# Fitting a minibinder to KIF-binding protein

How does a small protein hold a helical surface that mixes greasy side chains with charged ones? It has to cover leucines and methionines while giving the nearby arginines acceptable neighbours. Our target is a molluscan KIF-binding protein, possibly one domain of it, and our binder has 66 residues. All structures are predictions, and changes in binding are calculated from them rather than measured.

Target: MSFIEKGNDLLEEASILAQSGDFEDATGYKELARTLKKHLQDFTHRLEATRERIESTTKCYHLLDKSYEWALEAMKYVASMKMDHSTTLEGLEKLLRSLELYLRHHPAMTEATFASMSELAQQLQNDKLLEQCRVAKARCVETNNLLNLRLGTLRRAKEKMLREQNLQPSNSFSSHIEALNGLMLRILIR

Starting binder: SKIFEKFGGSDKQFRKFIIKTLAQDFKIEVKIDPDDEAKKEAYDELKEVTGDDELADKLYNAFIND

Computed backbone of the complex, before any changes:
């Protein structure tokens, strides 16, 4: 039986005693019942407020942990990329596909999420937690910037290799035939 | 949180990660487009990510002279 249920039982008992017909005793029981009801309402509001603070704090820490976990996993992924494979078109294409898939499956936490975290910390009047939210956001923003920089670098490297390949096929076919003709002329004269 | 407390001592590790990542990318950028505009663009990206002009200068000069 909860504390609130016991309080309501006492309120019912006090009300029954107040209706017993003893006016002076009934007046005392009515005042006691009103006082008890007010205390129960105050206690219930304080309990609800405490529960809300605990839930908000837990949610904020959960989001903080998710943000750092996302950043740590991204760091591990970037560290695992075999960047010496970027010297070939096949290596570049594998690196790009891998990074593009990673970004699609591991989206960064949104600005709105960090704003929500900061609002929770501010409503809790918890300056330490608010600073933790700001630090976590900065870490995730910097990590996301590095992911996007890597993506841009790999794309530019691929574009450059494709430009070089397109120039070489045009020249090599014509030059190859001219070289063959020159060699045949040299053999035929001598 | 437990993850946050572990990362509180890992700011040095995160800085090493930034430097290593930028160094790898910059080495590729210098090789694929060595002209002054590409170098300036790479330099500007280093400044944006690090937020530290002195560190960006040191990284840029180290990789150009490699």
């Amino acid at each position: 039986m909860s504390f609130i249920e016991k309080g309501n039982d006492l309120l019912e008992e006090a009300s029954i005693l107040a209706q017993s017909g003893d006016f002076e005793d009934a007046t005392g029981y009515k005042e006691l019942a009103r006082t008890l009801k007010k205390h129960l309402q105050d206690f219930t509001h304080r309990l609800e407020a405490t529960r809300e603070r605990i839930e908000s704090t837990t949610k904020c820490y959960h989001l903080l942990d998710k943000s750092y976990e996302w950043a740590l996993e991204a760091m591990k992924y970037v560290a695992s990329m075999k960047m010496d494979h970027s010297t070939t078109l096949e290596g570049l294409e594998k690196l790009l596909r891998s990074l593009e898939l990673y970004l699609r499956h591991h989206p960064a936490m949104t600005e709105a999420t960090f704003a929500s975290m900061s609002e929770l910390a501010q409503q809790l009047q918890n300056d330490k937690l608010l600073e933790q939210c700001r630090v976590a956001k900065a870490r995730c923003v910097e990590t996301n910037n590095l992911l996007n920089l890597r993506l841009g670098t790999l794309r530019r490297a691929k574009e450059k290799m494709l430009r070089e390949q397109n120039l070489q096929p045009s020249n090599s076919f014509s030059s190859h035939i001219e070289a063959l003709n020159g060699l045949m002329l040299r053999i035929l004269i001598r | 949180s437990k993850i946050f407390e572990k990362f509180g001592g890992s700011d040095k590790q995160f800085r090493k990660f930034i430097i290593k990542t930028l160094a790898q990318d910059f080495k590729i950028e210098v090789k694929i487009d060595p002209d002054d505009e590409a170098k300036k663009e790479a330099y500007d990206e280093l400044k944006e990510v690090t937020g530290d002009d002195e560190l960006a200068d040191k990284l840029y000069n180290a990789f150009i002279n490699d």

The binder's first helix forms most of the starting interface. Mutations are always in the binder; every residue we meet numbered above 60 is the target's.

## Trial 1

What does Ile28→Phe do in the first helix? It is predicted to be tolerated. The ring keeps isoleucine's contact with target Thr153 and adds Met83, Leu154 and Ala157, but the binder shifts, trading contacts elsewhere. We keep the starting design.

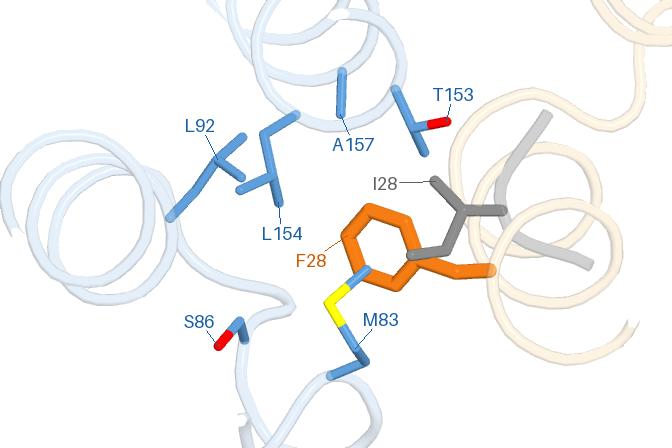
Ile28→Phe near Met83, Thr153, Leu154 and Ala157, with the old side chain gray, the new one orange and target residues blue. These views use one predicted model apiece and draw its polar contacts as dashes; the text follows the consensus of the predictions, so the two can differ.

## Trial 2

How about Phe14→Lys, in the same helix? Computed binding goes down sharply, and no reliable pose emerges. Phenylalanine lies against target Met75, Arg139 and Glu142, so a positive charge here may be repelled by the arginine.

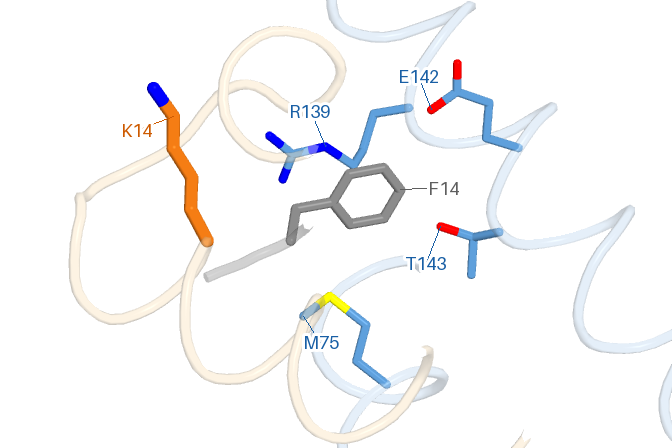
Phe14→Lys overlaid on the earlier pose, with Met75, Arg139 and Glu142.

## Trial 3

Does Phe4→Leu make a difference? Computed binding hardly moves. The ring rests on target Tyr68, whereas leucine finds no lasting partner, suggesting that this contact near the helix's beginning contributes little.

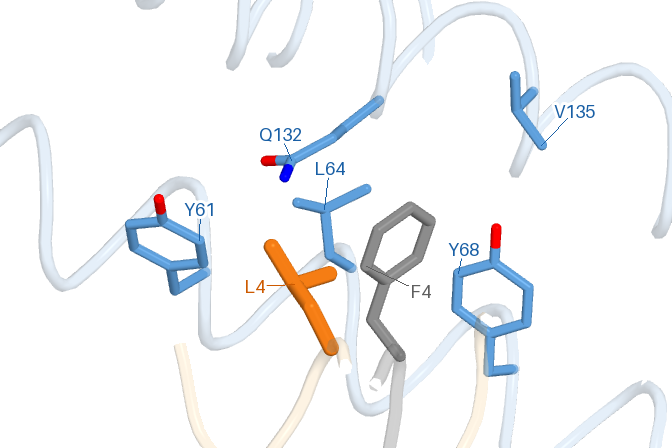
Phe4→Leu near Tyr61, Tyr68 and Gln132.

## Trial 4

What follows from Ile28→Asp together with Glu45→Leu? The pair is predicted to be severely damaging, leaving the binder's placement uncertain. Ile28 touches target Thr153, while Glu45, in the second helix, only grazes Leu149. Burying an aspartate could be costly, but we cannot separate the two effects.

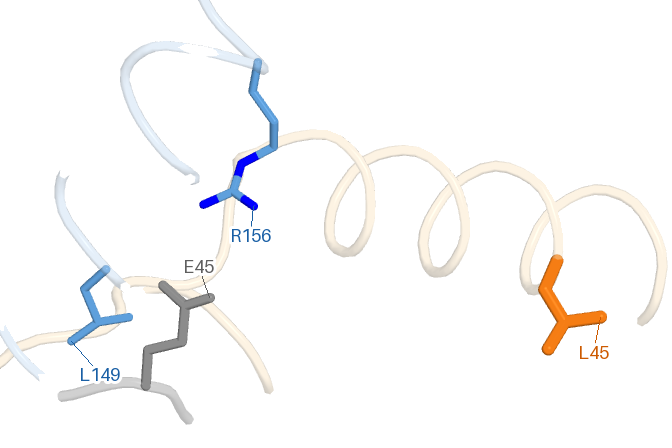
Glu45→Leu overlaid on the earlier pose, with Leu149 and Arg156.

## Trial 5

And Ile32→Trp, at the end of the first helix? Computed binding goes down steeply, with no dependable pose. Isoleucine sits against target Arg156, Ala157 and Lys160, where the much larger indole probably lacks room.

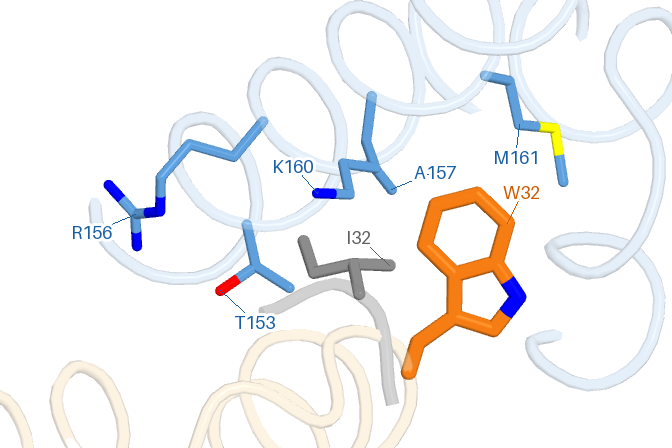
Ile32→Trp overlaid on the earlier pose, with Arg156, Ala157 and Lys160.

## Trial 6

What happens with Ser1→Val, at the binder's tip? The swap is predicted to be tolerated. A hydrogen bond to target Asp65 gives way to packing against Tyr61 and Asp65, apparently an even trade.

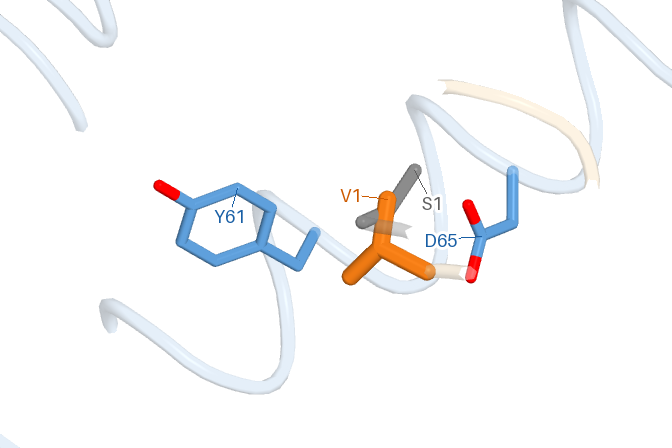
Ser1→Val beside Tyr61 and Asp65.

## Trial 7

Does Asp33→Ala, in the loop after the first helix, matter? Computed binding goes up, and this becomes the running best. Aspartate has no stable target partner and alanine only brushes target Lys160, so the contacts do not explain the gain.

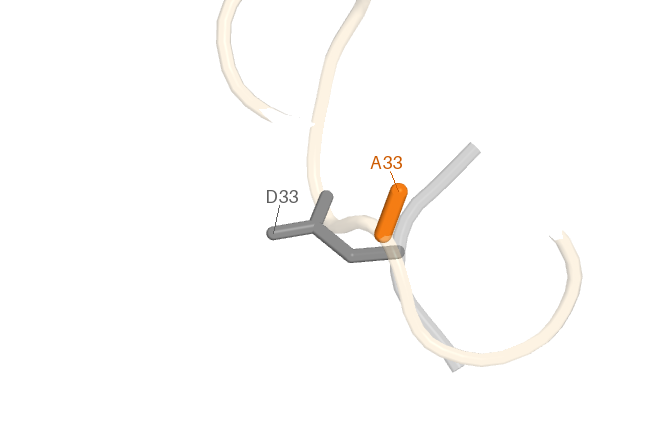
Asp33→Ala, with no target residue near enough to draw.

## Trial 8

What does Val49→Lys do in the second helix? It is predicted to be advantageous, and joins Ala33 in the running best. Valine makes no persistent target contact, but Lys49 lies against target Asn145 and Leu149 and forms a backbone hydrogen bond with Asn145. Its longer reach plausibly brings this helix into play.

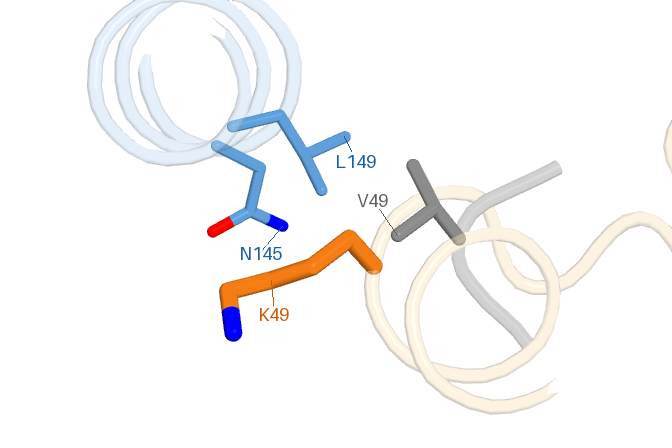
Val49→Lys beside Asn145 and Leu149.

## Trial 9

How does Phe14→Trp fare? Computed binding stays about level. Tryptophan keeps target Met75, Arg139 and Glu142, adds Thr143 and hydrogen-bonds to Glu142. There seems to be room for a larger ring but no reward, and Phe14 stays.

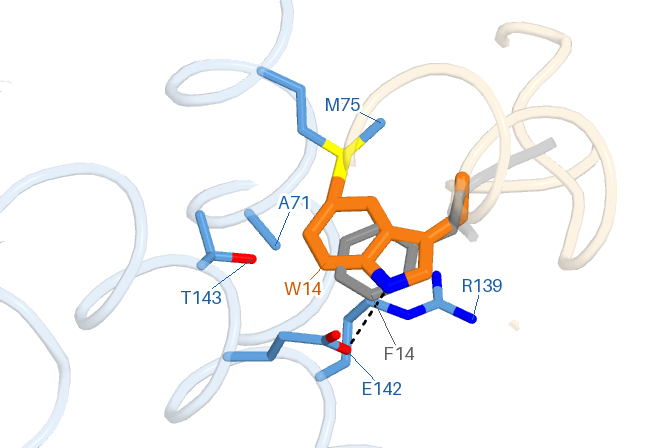
Phe14→Trp among Met75, Arg139, Glu142 and Thr143.

## Trial 10

What about Gln24→Thr, in the first helix? This is predicted to be tolerated. Glutamine's hydrogen bond to target Arg150 disappears and threonine settles against Met83, perhaps in compensation. Gln24 remains.

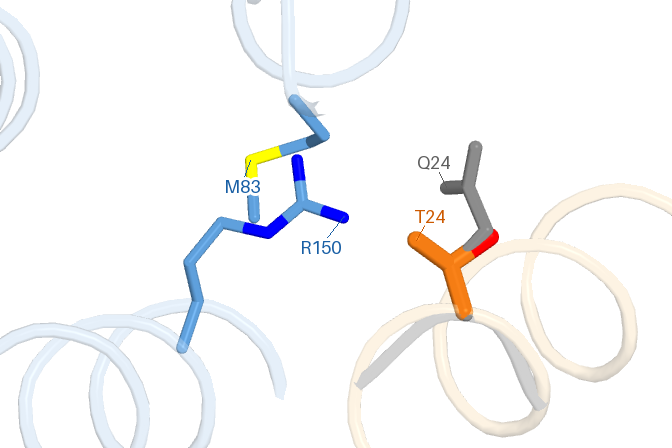
Gln24→Thr with Met83 and Arg150.

## Trial 11

Where do Phe17→Tyr and Ala42→Ile take us? Computed binding goes up, and both enter the running best. Phe17 touches target Met75, Val78 and Leu146; the more polar Tyr17 keeps Met75 and moves to Leu72, Lys76 and Ala79. The binder shifts, letting Lys20 and Gln24 hydrogen-bond to the backbone of Ala79, while Ile3, Phe7 and Phe14 give up some packing.

Position 42, in the second helix, has no regular target contact before or after. It could still affect the binder's fold, so neither mutation earns the credit alone.

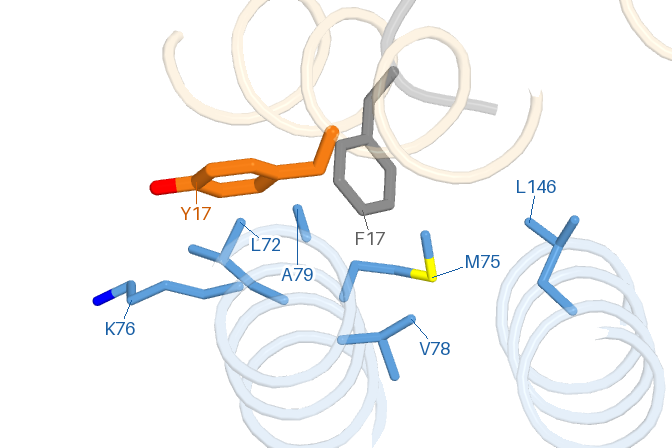
Phe17→Tyr with Leu72, Met75, Lys76 and Ala79.

## Trial 12

What comes of combining Asp11→Glu and Asp25→Gln? Computed binding goes down heavily, and no trustworthy pose remains. These first-helix aspartates form salt bridges with target Arg139 and Arg150, respectively. Both side chains lengthen and one loses its charge; either change might spoil the fit.

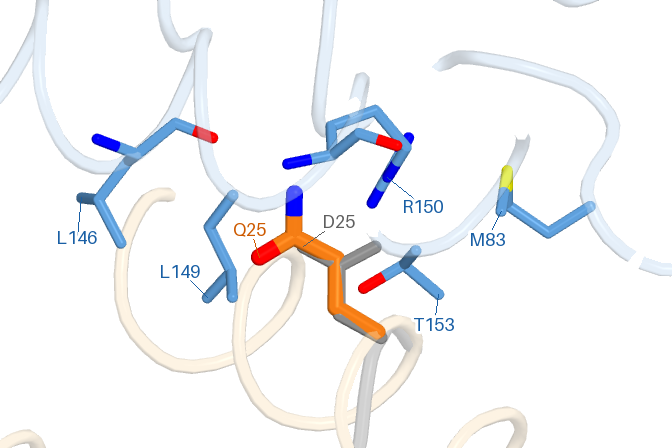
Asp25→Gln overlaid on the earlier pose, with Leu149, Arg150 and Thr153.

## Trial 13

What would Phe14→Glu do? The mutation is predicted to be tolerated, though it is not kept. Phenylalanine now touches target Ala71, Met75 and Arg139. Glutamate lies against Leu72 and Met75 and takes over Asp11's salt bridge to Arg139, while Gln24 loses its bond to Ala79. Set beside lysine, tried on an earlier design, this suggests that the sign of the charge matters more than the ring.

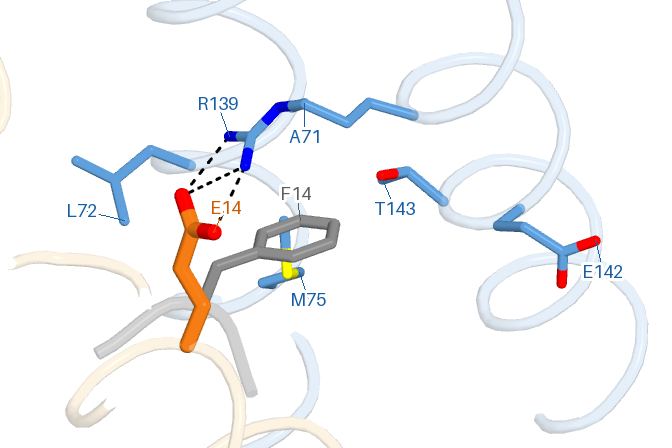
Phe14→Glu with Leu72, Met75 and Arg139.

## Trial 14

Does Ile18→Met, midway along the first helix, change anything? Computed binding is essentially unchanged. Both hydrophobic side chains cover target Leu146. Elsewhere, Phe14 regains Glu142 and Lys20 loses its hydrogen bond to Ala79.

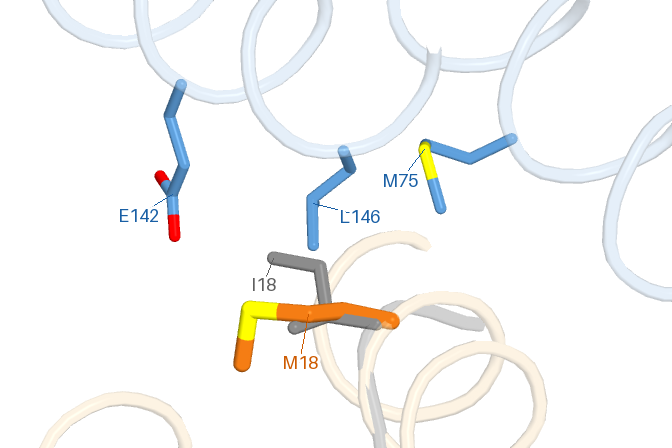
Ile18→Met near Met75, Glu142 and Leu146.

## Trial 15

And Gln24→Tyr? It is predicted to be strongly damaging. Tyrosine retains the contact with target Met83 but loses glutamine's hydrogen bonds to Arg150 and the Ala79 backbone. Since threonine was tolerated in the earlier pose without the Arg150 bond, the ring's bulk may be part of the trouble.

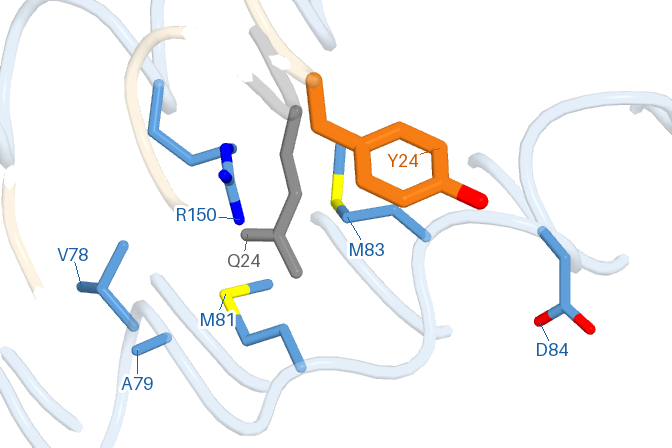
Gln24→Tyr with Ala79, Met83 and Arg150.

## Trial 16

How does Asp25→Glu fare? Computed binding goes down a long way. Aspartate nestles against target Leu149, Arg150 and Thr153, pairing with the arginine's charge. Glutamate holds none of these, the binder shifts, and Glu29 loses its packing against Thr153. With the charge unchanged, the extra methylene is the likely cause.

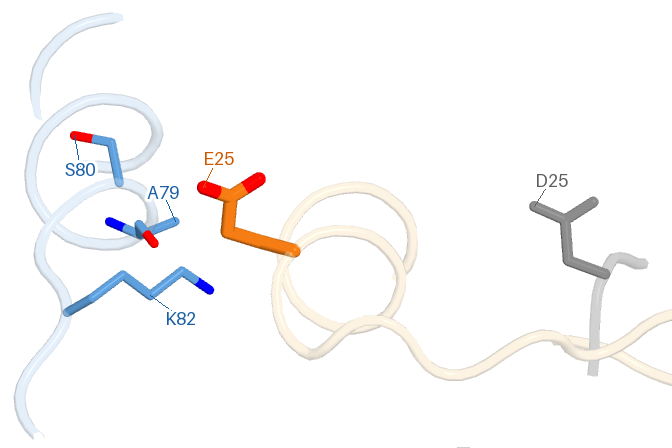
Asp25→Glu with the old binder overlaid on the new pose, near Ala79, Ser80 and Lys82.

## Trial 17

What does Phe7→Leu do, early in the first helix? The predicted effect is very damaging. Phenylalanine spans target Asp65 and Tyr68, whereas leucine reaches only Tyr68, and a new backbone hydrogen bond between Thr21 and Arg150 does not make up for it. The broad ring may steady this end of the helix.

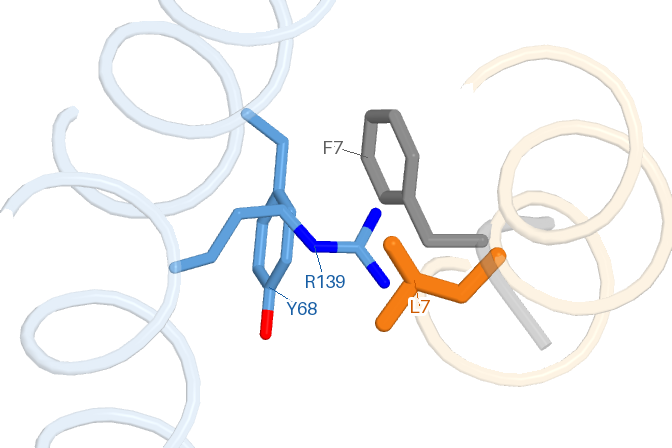
Phe7→Leu with the old binder overlaid on the new pose, near Tyr68 and Arg139.

## Trial 18

What about Asp25→Ser? Computed binding holds about steady, and Asp25 stays. Serine keeps target Leu149 and Thr153 and replaces the Arg150 salt bridge with a hydrogen bond, while Thr21 and Gln24 add contacts to that arginine. Short length and polarity appear to count for more here than charge.

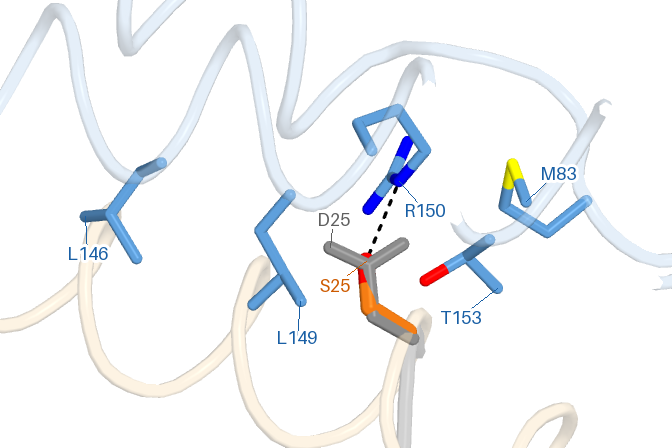
Asp25→Ser with Leu149, Arg150 and Thr153.

## What this target wants

The overall best comes from trial 11 and carries Phe17→Tyr, Asp33→Ala, Ala42→Ile and Val49→Lys. Its computed binding is far above the starting design's, with a confidently predicted interface.

Final binder: SKIFEKFGGSDKQFRKYIIKTLAQDFKIEVKIAPDDEAKKEIYDELKEKTGDDELADKLYNAFIND

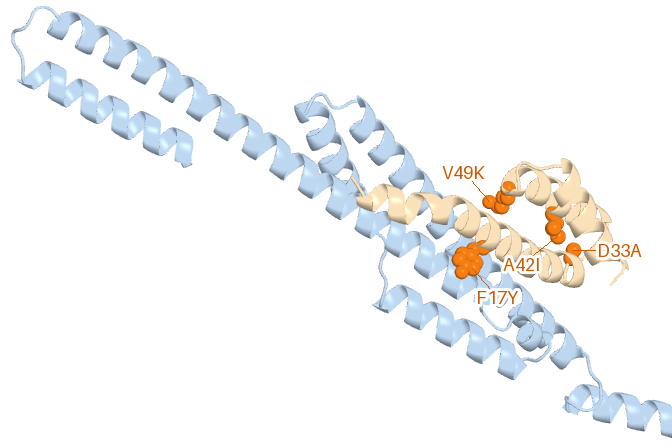
The final complex, with the target pale blue, the binder pale orange and mutated side chains as orange spheres.

The predictions favor one long binder helix carrying the interface. It offers an aromatic ring at position 7 to target Tyr68, and hydrophobic side chains at 18 and 22 to Leu146. Position 14, by Met75 and Arg139, accepts a ring or glutamate. Tyr17 lies beside Met75 and is favored in combination with Ile42. Ala33 and Lys49 are also favored, although neither appears among the final design's steady contacts.

Around the target's arginines, the modelled fit uses Asp11 for Arg139, Glu29 for Arg156, and Gln24 plus a short polar residue at 25, aspartate or serine, for Arg150. A compact isoleucine suits position 32. The predictions argue against lysine at 14, leucine at 7, glutamate at 25 and large rings at 24 or 32.